Side-chain recognition in a minibinder for a phage XkdN-like protein

The target is a phage XkdN-like protein, or possibly one domain of it, with this sequence: MSALEQFLLSGEFEDQQQEIEVRLSDRFKFPFKVRALTQEENKTIRKSCQRTTIDKKTRQKVTETDTDLYTDRLMVASTVDPNFKSAELQERFGVRDGKAESLLGVMLRSGEYTALMDAVMEVNGYKDDVNDLIEEAKN

Its site is largely helical and combines a basic patch, a nonpolar middle bordered by acidic residues, and a hydrophobic stretch near the C-terminus.

The starting design is a 63-residue minibinder: SQEFNMMFLKLYAPGKLEYDDAVSTIRKNYGGEEADRLIAQVDEAFAAFKERLKAMIRAELAQ

Co-folded model of the target and the binder:
Amino acid sequence: MSALEQFLLSGEFEDQQQEIEVRLSDRFKFPFKVRALTQEENKTIRKSCQRTTIDKKTRQKVTETDTDLYTDRLMVASTVDPNFKSAELQERFGVRDGKAESLLGVMLRSGEYTALMDAVMEVNGYKDDVNDLIEEAKN
Amino acid sequence: SQEFNMMFLKLYAPGKLEYDDAVSTIRKNYGGEEADRLIAQVDEAFAAFKERLKAMIRAELAQ
Repeated sequence: MSALEQFLLSGEFEDQQQEIEVRLSDRFKFPFKVRALTQEENKTIRKSCQRTTIDKKTRQKVTETDTDLYTDRLMVASTVDPNFKSAELQERFGVRDGKAESLLGVMLRSGEYTALMDAVMEVNGYKDDVNDLIEEAKN
Repeated sequence: SQEFNMMFLKLYAPGKLEYDDAVSTIRKNYGGEEADRLIAQVDEAFAAFKERLKAMIRAELAQ
């Protein structure tokens, strides 16, 4: 048994969901709450945004990911508060298609959406990757 | 900036997940040196993907 395995089995490892709060703008009296997603949750969302078609020329399967839909669903899934699946909130904002991603889009201004995205990146640990890419681009 | 965050979520995150899924699939179905060779090919493709993203970052910084 490796030292890592012993640590993971011990009482020192806390399998706790990290959450952070973000106030998107002065329009919102209370902060939004976002959490980290597991790899399995991320994979499930990505798979849900994929379509498999047959390329007419090669007759082979082609799988494509709708990245706009993926982005919106990732934001929805990471957001603990508010609940974008709430029928009451959807009604309040005039969303009639039952889609949480539609509520996300009508509720937030562009700058507020970006602020929420930044928090989602932070809580999921993606900011180090982005910083690394930026530094590498500078040489 | 807002453009880098959008690029990250729209391009990098799905690509990273595809990379992780490919590596996991290879480890599940192959062993030893064959798995190592296949993962090296996936690593090379992912490195090329990251180079394309860095080129986009450089173009933005040059403005």

The binder's first helix runs from the target's Met117 and Met121 toward its Lys43 and Arg46, while the second lies against the target's Leu133, Ile134 and Ala137. Each trial is compared with the best design so far, called the template. All structures and shifts in binding are computed, and none has been confirmed by measurement.

The first trial, P14Y, replaces a first-helix proline that rests on the target's Tyr70. After this change, the predicted affinity is about the same, and the template stands. The tyrosine still meets Tyr70 and hydrogen-bonds to the target's Thr71 and the backbone of Thr67. Packing shifts earlier in the helix, perhaps offsetting these gains.

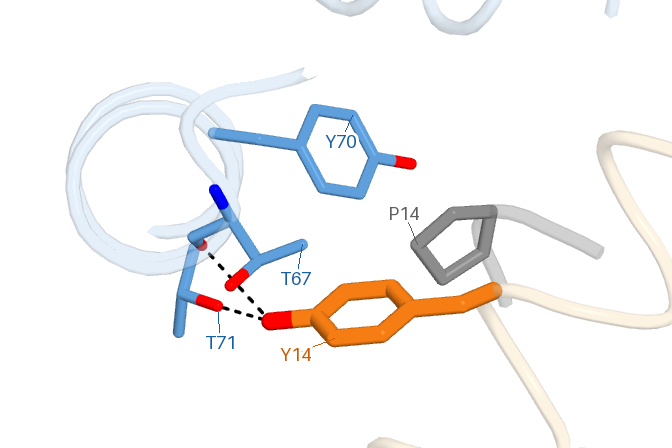
P14Y, with the old side chain gray, the new one orange, and target residues Thr67, Tyr70 and Thr71 blue. Each close-up shows one of several predicted models, with close polar atoms joined by dashes; the text follows the consensus of the predictions, so the two can differ.

R58V alters a second-helix arginine that touches the target's Ala137 and hydrogen-bonds to its backbone. In silico, affinity declines relative to the template, so Arg58 stays. The variant cannot be placed reliably, but a valine side chain could not supply that hydrogen bond, which may explain the loss.

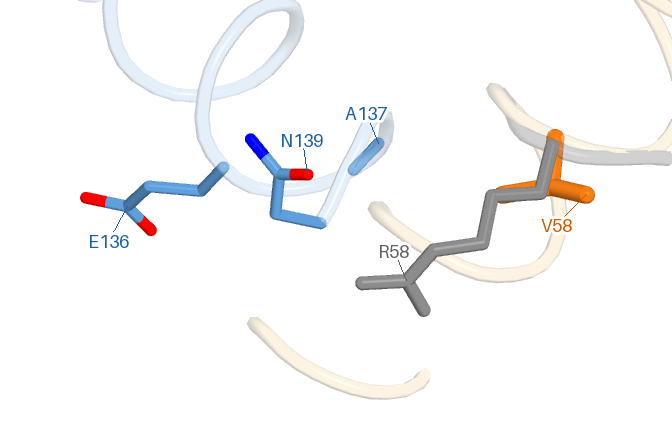
R58V beside target residues Glu136, Ala137 and Asn139.

Consider K10Q, at a first-helix lysine that forms a salt bridge with the target's Asp68. It makes little difference to predicted binding and is not kept. Glutamine hydrogen-bonds to the same aspartate, suggesting that a neutral polar partner suffices here.

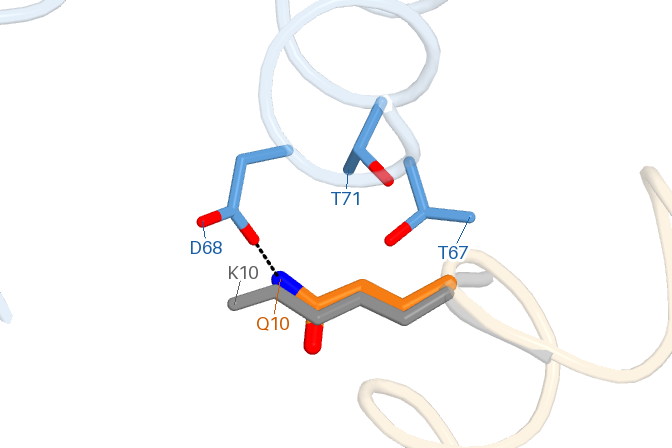
K10Q beside target residues Thr67, Asp68 and Thr71.

L17S and D21E come together, farther along the first helix. Leu17 lies against the target's Asn42 and Arg46, and Asp21 pairs with its Lys43 and Arg46. With both changes included, the binder is predicted to far outbind the template, and it becomes the new template. Ser17 hydrogen-bonds to Arg46, while the longer Glu21 rests on Lys43 and forms salt bridges with Arg46 and the target's Lys47. The binder's Tyr12, Ala13 and Glu18 also gain contacts. The pair probably suits the basic patch better, though neither change can be credited alone.

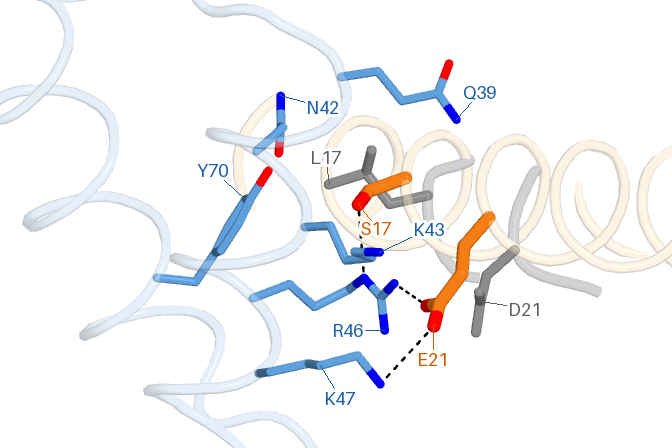
L17S and D21E among target residues Asn42, Lys43, Arg46 and Lys47.

A13Y enlarges a first-helix alanine lying against the target's Tyr70 and Tyr126. Modelled engagement of the target wanes, and alanine is retained. The new ring keeps both neighbors and reaches the target's Leu74, but the binder's Leu9 and Asp20 lose touch with Tyr126 and Gln39 of the target, respectively. The bulk may disturb the seating of the helix.

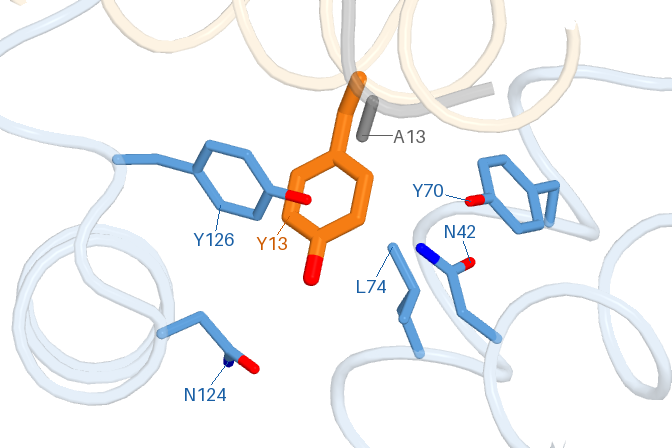
A13Y beside target residues Tyr70, Leu74 and Tyr126.

S17D puts a charge where the binder's serine hydrogen-bonds to the target's Arg46. After this change, the computed affinity is lower, so serine stays. Aspartate forms a salt bridge with Arg46 and touches the target's Asn42, so the contacts do not explain the decline. One possibility is repulsion from the binder's nearby Glu18, Asp20 and Glu21.

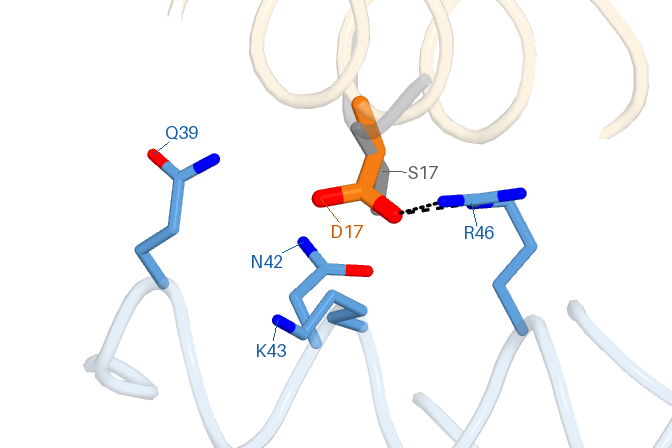
S17D beside target residues Asn42, Lys43 and Arg46.

Y12R replaces a first-helix tyrosine that lies against the target's Tyr126, Asp129 and Leu133 and hydrogen-bonds to the aspartate. In silico, affinity falls far below the template's, and the change is dropped. No dependable model of the complex emerges. Arginine could in principle pair with Asp129, but it probably cannot reproduce the ring's packing.

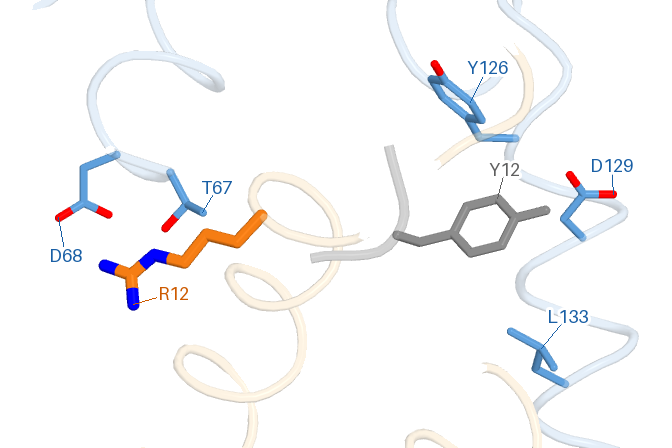
Y12R, laid onto the template's pose, near target residues Tyr126, Asp129 and Leu133.

Take next Y12A with I57M, which alters the same tyrosine and a second-helix isoleucine seated on the target's Leu133, Ile134 and Ala137. The pair greatly harms predicted binding and is set aside. The bound arrangement is uncertain. Loss of the ring would fit the result for Y12R, but the methionine may also contribute.

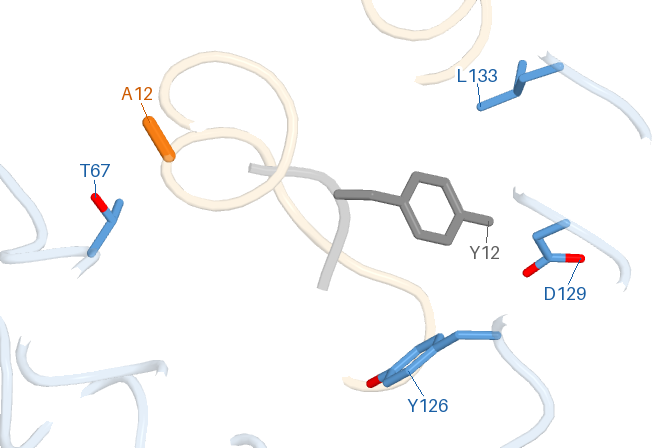
Y12A, laid onto the template's pose, near target residues Tyr126, Asp129 and Leu133.

F8H exchanges a first-helix phenylalanine that contacts the target's Val130 and Leu133. With this change included, the binder is expected to fall far short of the template, which is retained. The variant has no trustworthy placement. Histidine's polar ring is plausibly costly to bury beside these aliphatic side chains.

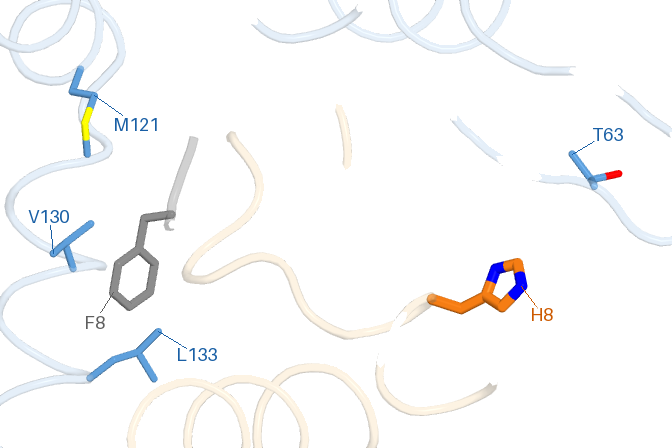
F8H, laid onto the template's pose, near target residues Met121, Val130 and Leu133.

S17Y returns to the serine that hydrogen-bonds to the target's Arg46. Predicted engagement weakens sharply, and serine again stays. Tyrosine touches Arg46 without the hydrogen bond, and the binder's Ala13, Asp20 and Glu21 lose packing against the target's Tyr70, Gln39 and Lys43, respectively. The ring seems too large for a close approach.

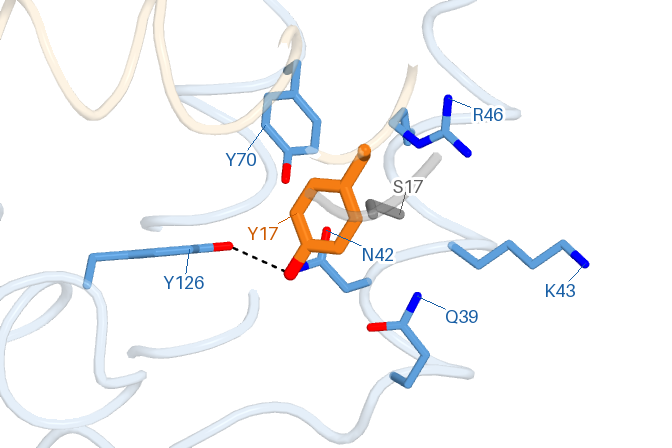
S17Y among target residues Gln39, Lys43, Arg46 and Tyr70.

K54Y replaces a second-helix lysine that lies along the target's Leu133, Glu136 and Ala137 and forms a salt bridge with the glutamate. After this change, the predicted affinity is much lower, and Lys54 is kept. New contacts cannot be assigned with confidence. Tyrosine presumably cannot match a flexible chain that both packs and delivers a positive charge.

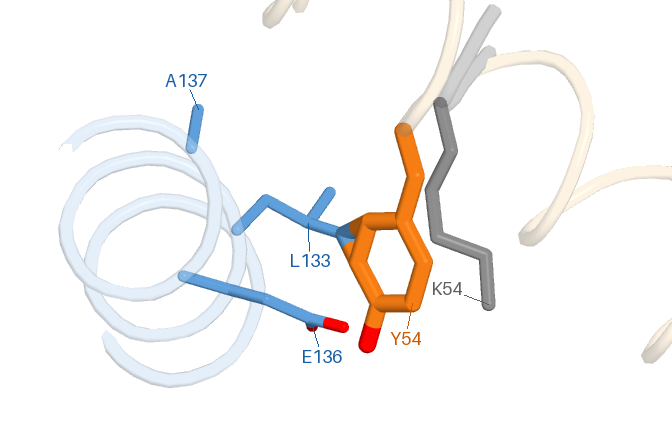
K54Y beside target residues Leu133, Glu136 and Ala137.

N5Y alters an asparagine early in the first helix that hydrogen-bonds to the target's Asp118 and touches its Met121. In silico, affinity improves greatly, and the variant becomes the template. Tyr5 reaches different target residues, lying against Lys127, Val130 and Ile134 and hydrogen-bonding to Asn131. The binder's Met6 and Leu9 gain contacts, while its Gln2, Phe4 and Phe8 lose some. Covering this largely nonpolar surface probably outweighs those losses.

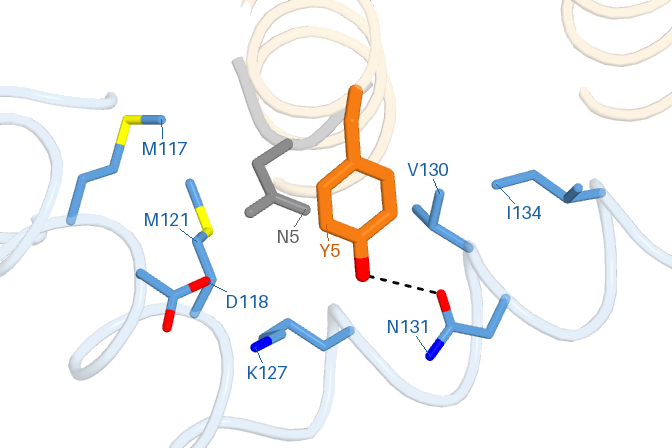
N5Y among target residues Asp118, Lys127, Val130, Asn131 and Ile134.

Now consider L9P, at a first-helix leucine surrounded by the target's Met121, Tyr126, Lys127 and Val130. It severely hurts predicted binding and is not carried forward. No reliable complex is obtained. Proline lacks the amide hydrogen that helical bonding needs, so it probably distorts the helix as well as removing packing.

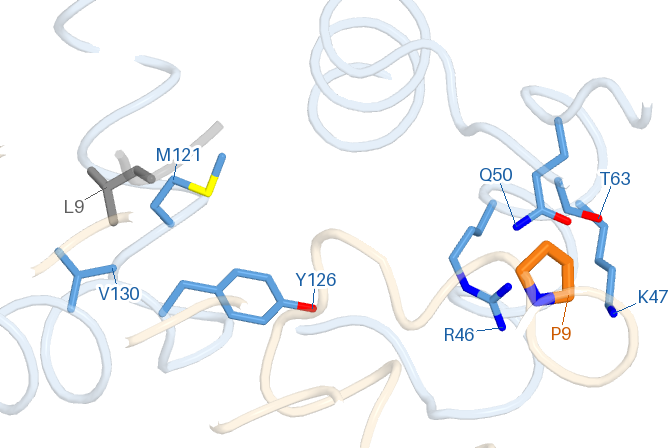
L9P, laid onto the template's pose, near target residues Met121, Tyr126 and Val130.

Y5F with L9Q removes the hydroxyl that bonds to the target's Asn131 and puts a polar residue in place of that same leucine. With both included, the binder is expected to track the template closely, and neither is adopted. Phe5 keeps the tyrosine's neighbors without the hydrogen bond, and Gln9 keeps the leucine's except Tyr126. Unless the changes offset each other, the ring seems to matter more than its hydroxyl, and position 9 tolerates some polarity.

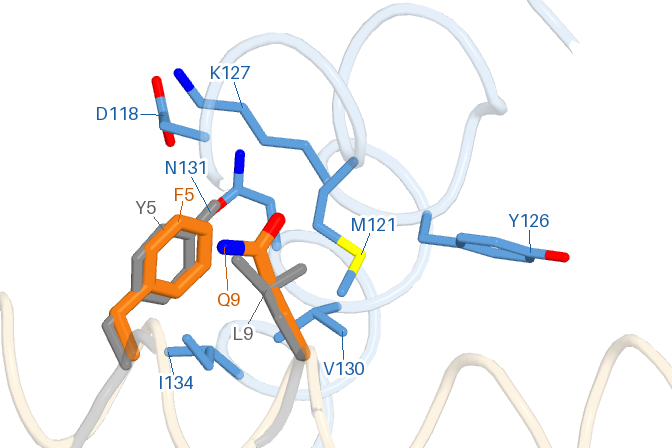
Y5F and L9Q among target residues Met121, Tyr126, Val130 and Asn131.

E18D shortens a first-helix glutamate that leans on the target's Arg46. Computed engagement wanes, so Glu18 remains. Aspartate adds a salt bridge to Arg46, while the binder's Gln2 gains contact with the target's Thr114 and its Leu53 parts from the target's Leu133. These contacts offer no clear explanation.

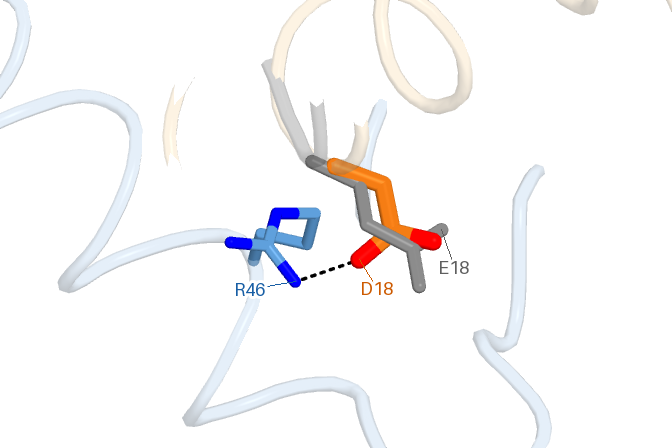
E18D beside target residue Arg46.

E18H with I57V changes that glutamate again, along with the isoleucine on the target's Leu133, Ile134 and Ala137. After these changes, the modelled affinity is about the same, and the template holds. His18 still touches Arg46. Val57 gives up Leu133, but the binder's Phe8 now meets the target's Val130, Leu133 and Ile134, which may compensate.

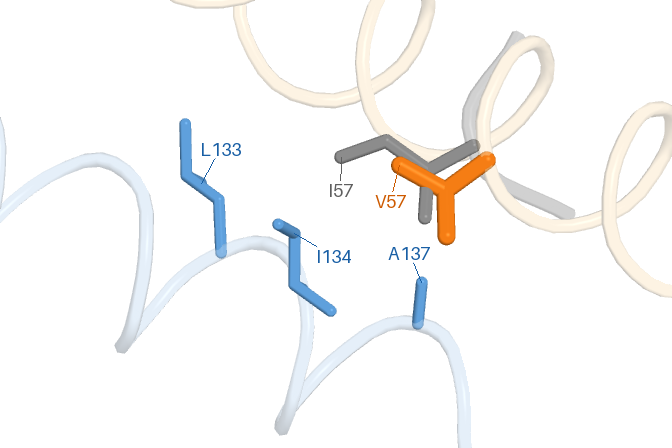
I57V beside target residues Leu133, Ile134 and Ala137.

F8M replaces a phenylalanine that, in the current template, only grazes the target's Val130. In silico, affinity improves over the template, and the change is kept. Methionine also just brushes Val130, so the contacts do not account for the gain. A flexible side chain that stays nonpolar, unlike histidine, may fit more easily beside the binder's Tyr5.

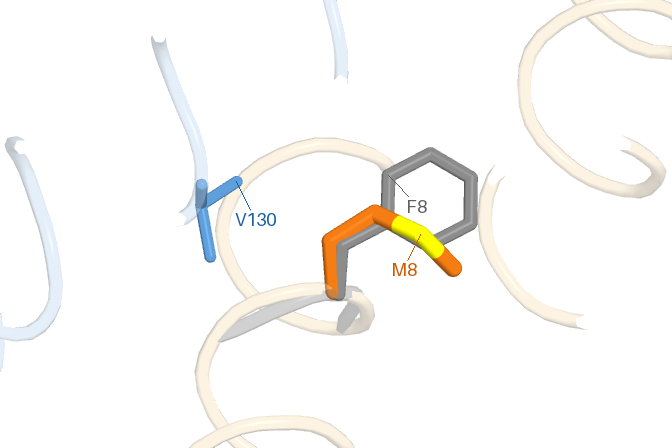
F8M beside target residue Val130.

The best design overall carries N5Y, F8M, L17S and D21E and is predicted to bind far better than the start. Its sequence is: SQEFYMMMLKLYAPGKSEYDEAVSTIRKNYGGEEADRLIAQVDEAFAAFKERLKAMIRAELAQ

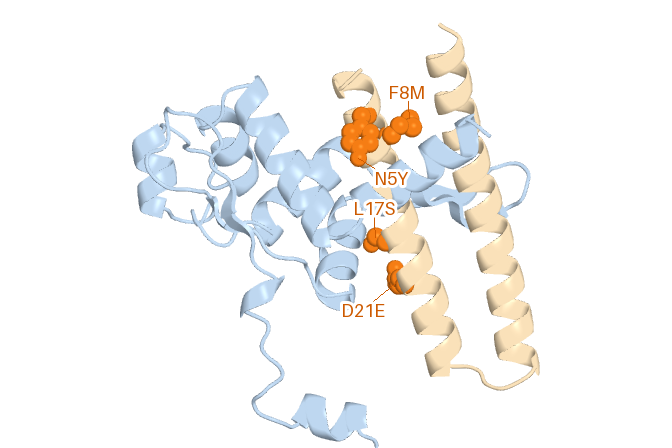
The final complex, with the target pale blue, the binder pale orange, and side chains that differ from the start as orange spheres.

Against this target, the predictions favor a first helix that is aromatic and nonpolar early on and polar farther along. Binder position 5 suits an aromatic ring over the target's Val130 and Ile134, and position 12 a tyrosine against its Tyr126, Asp129 and Leu133. Methionine at 8, leucine at 9 and a small alanine at 13 complete this face. Opposite the target's Lys43, Arg46 and Lys47, the favored pairing is serine at 17 with glutamate at 21. On the second helix, Lys54 pairs with the target's Glu136, Arg58 bonds to the backbone of its Ala137, and an aliphatic residue at 57 covers the adjacent nonpolar surface.

The predictions disfavor bulky rings at binder positions 13 and 17, histidine at 8, proline at 9, and giving up Tyr12, Lys54 or Arg58. They also disfavor aspartate at 17 or 18, where an added salt bridge to the target's Arg46 comes with weaker computed binding.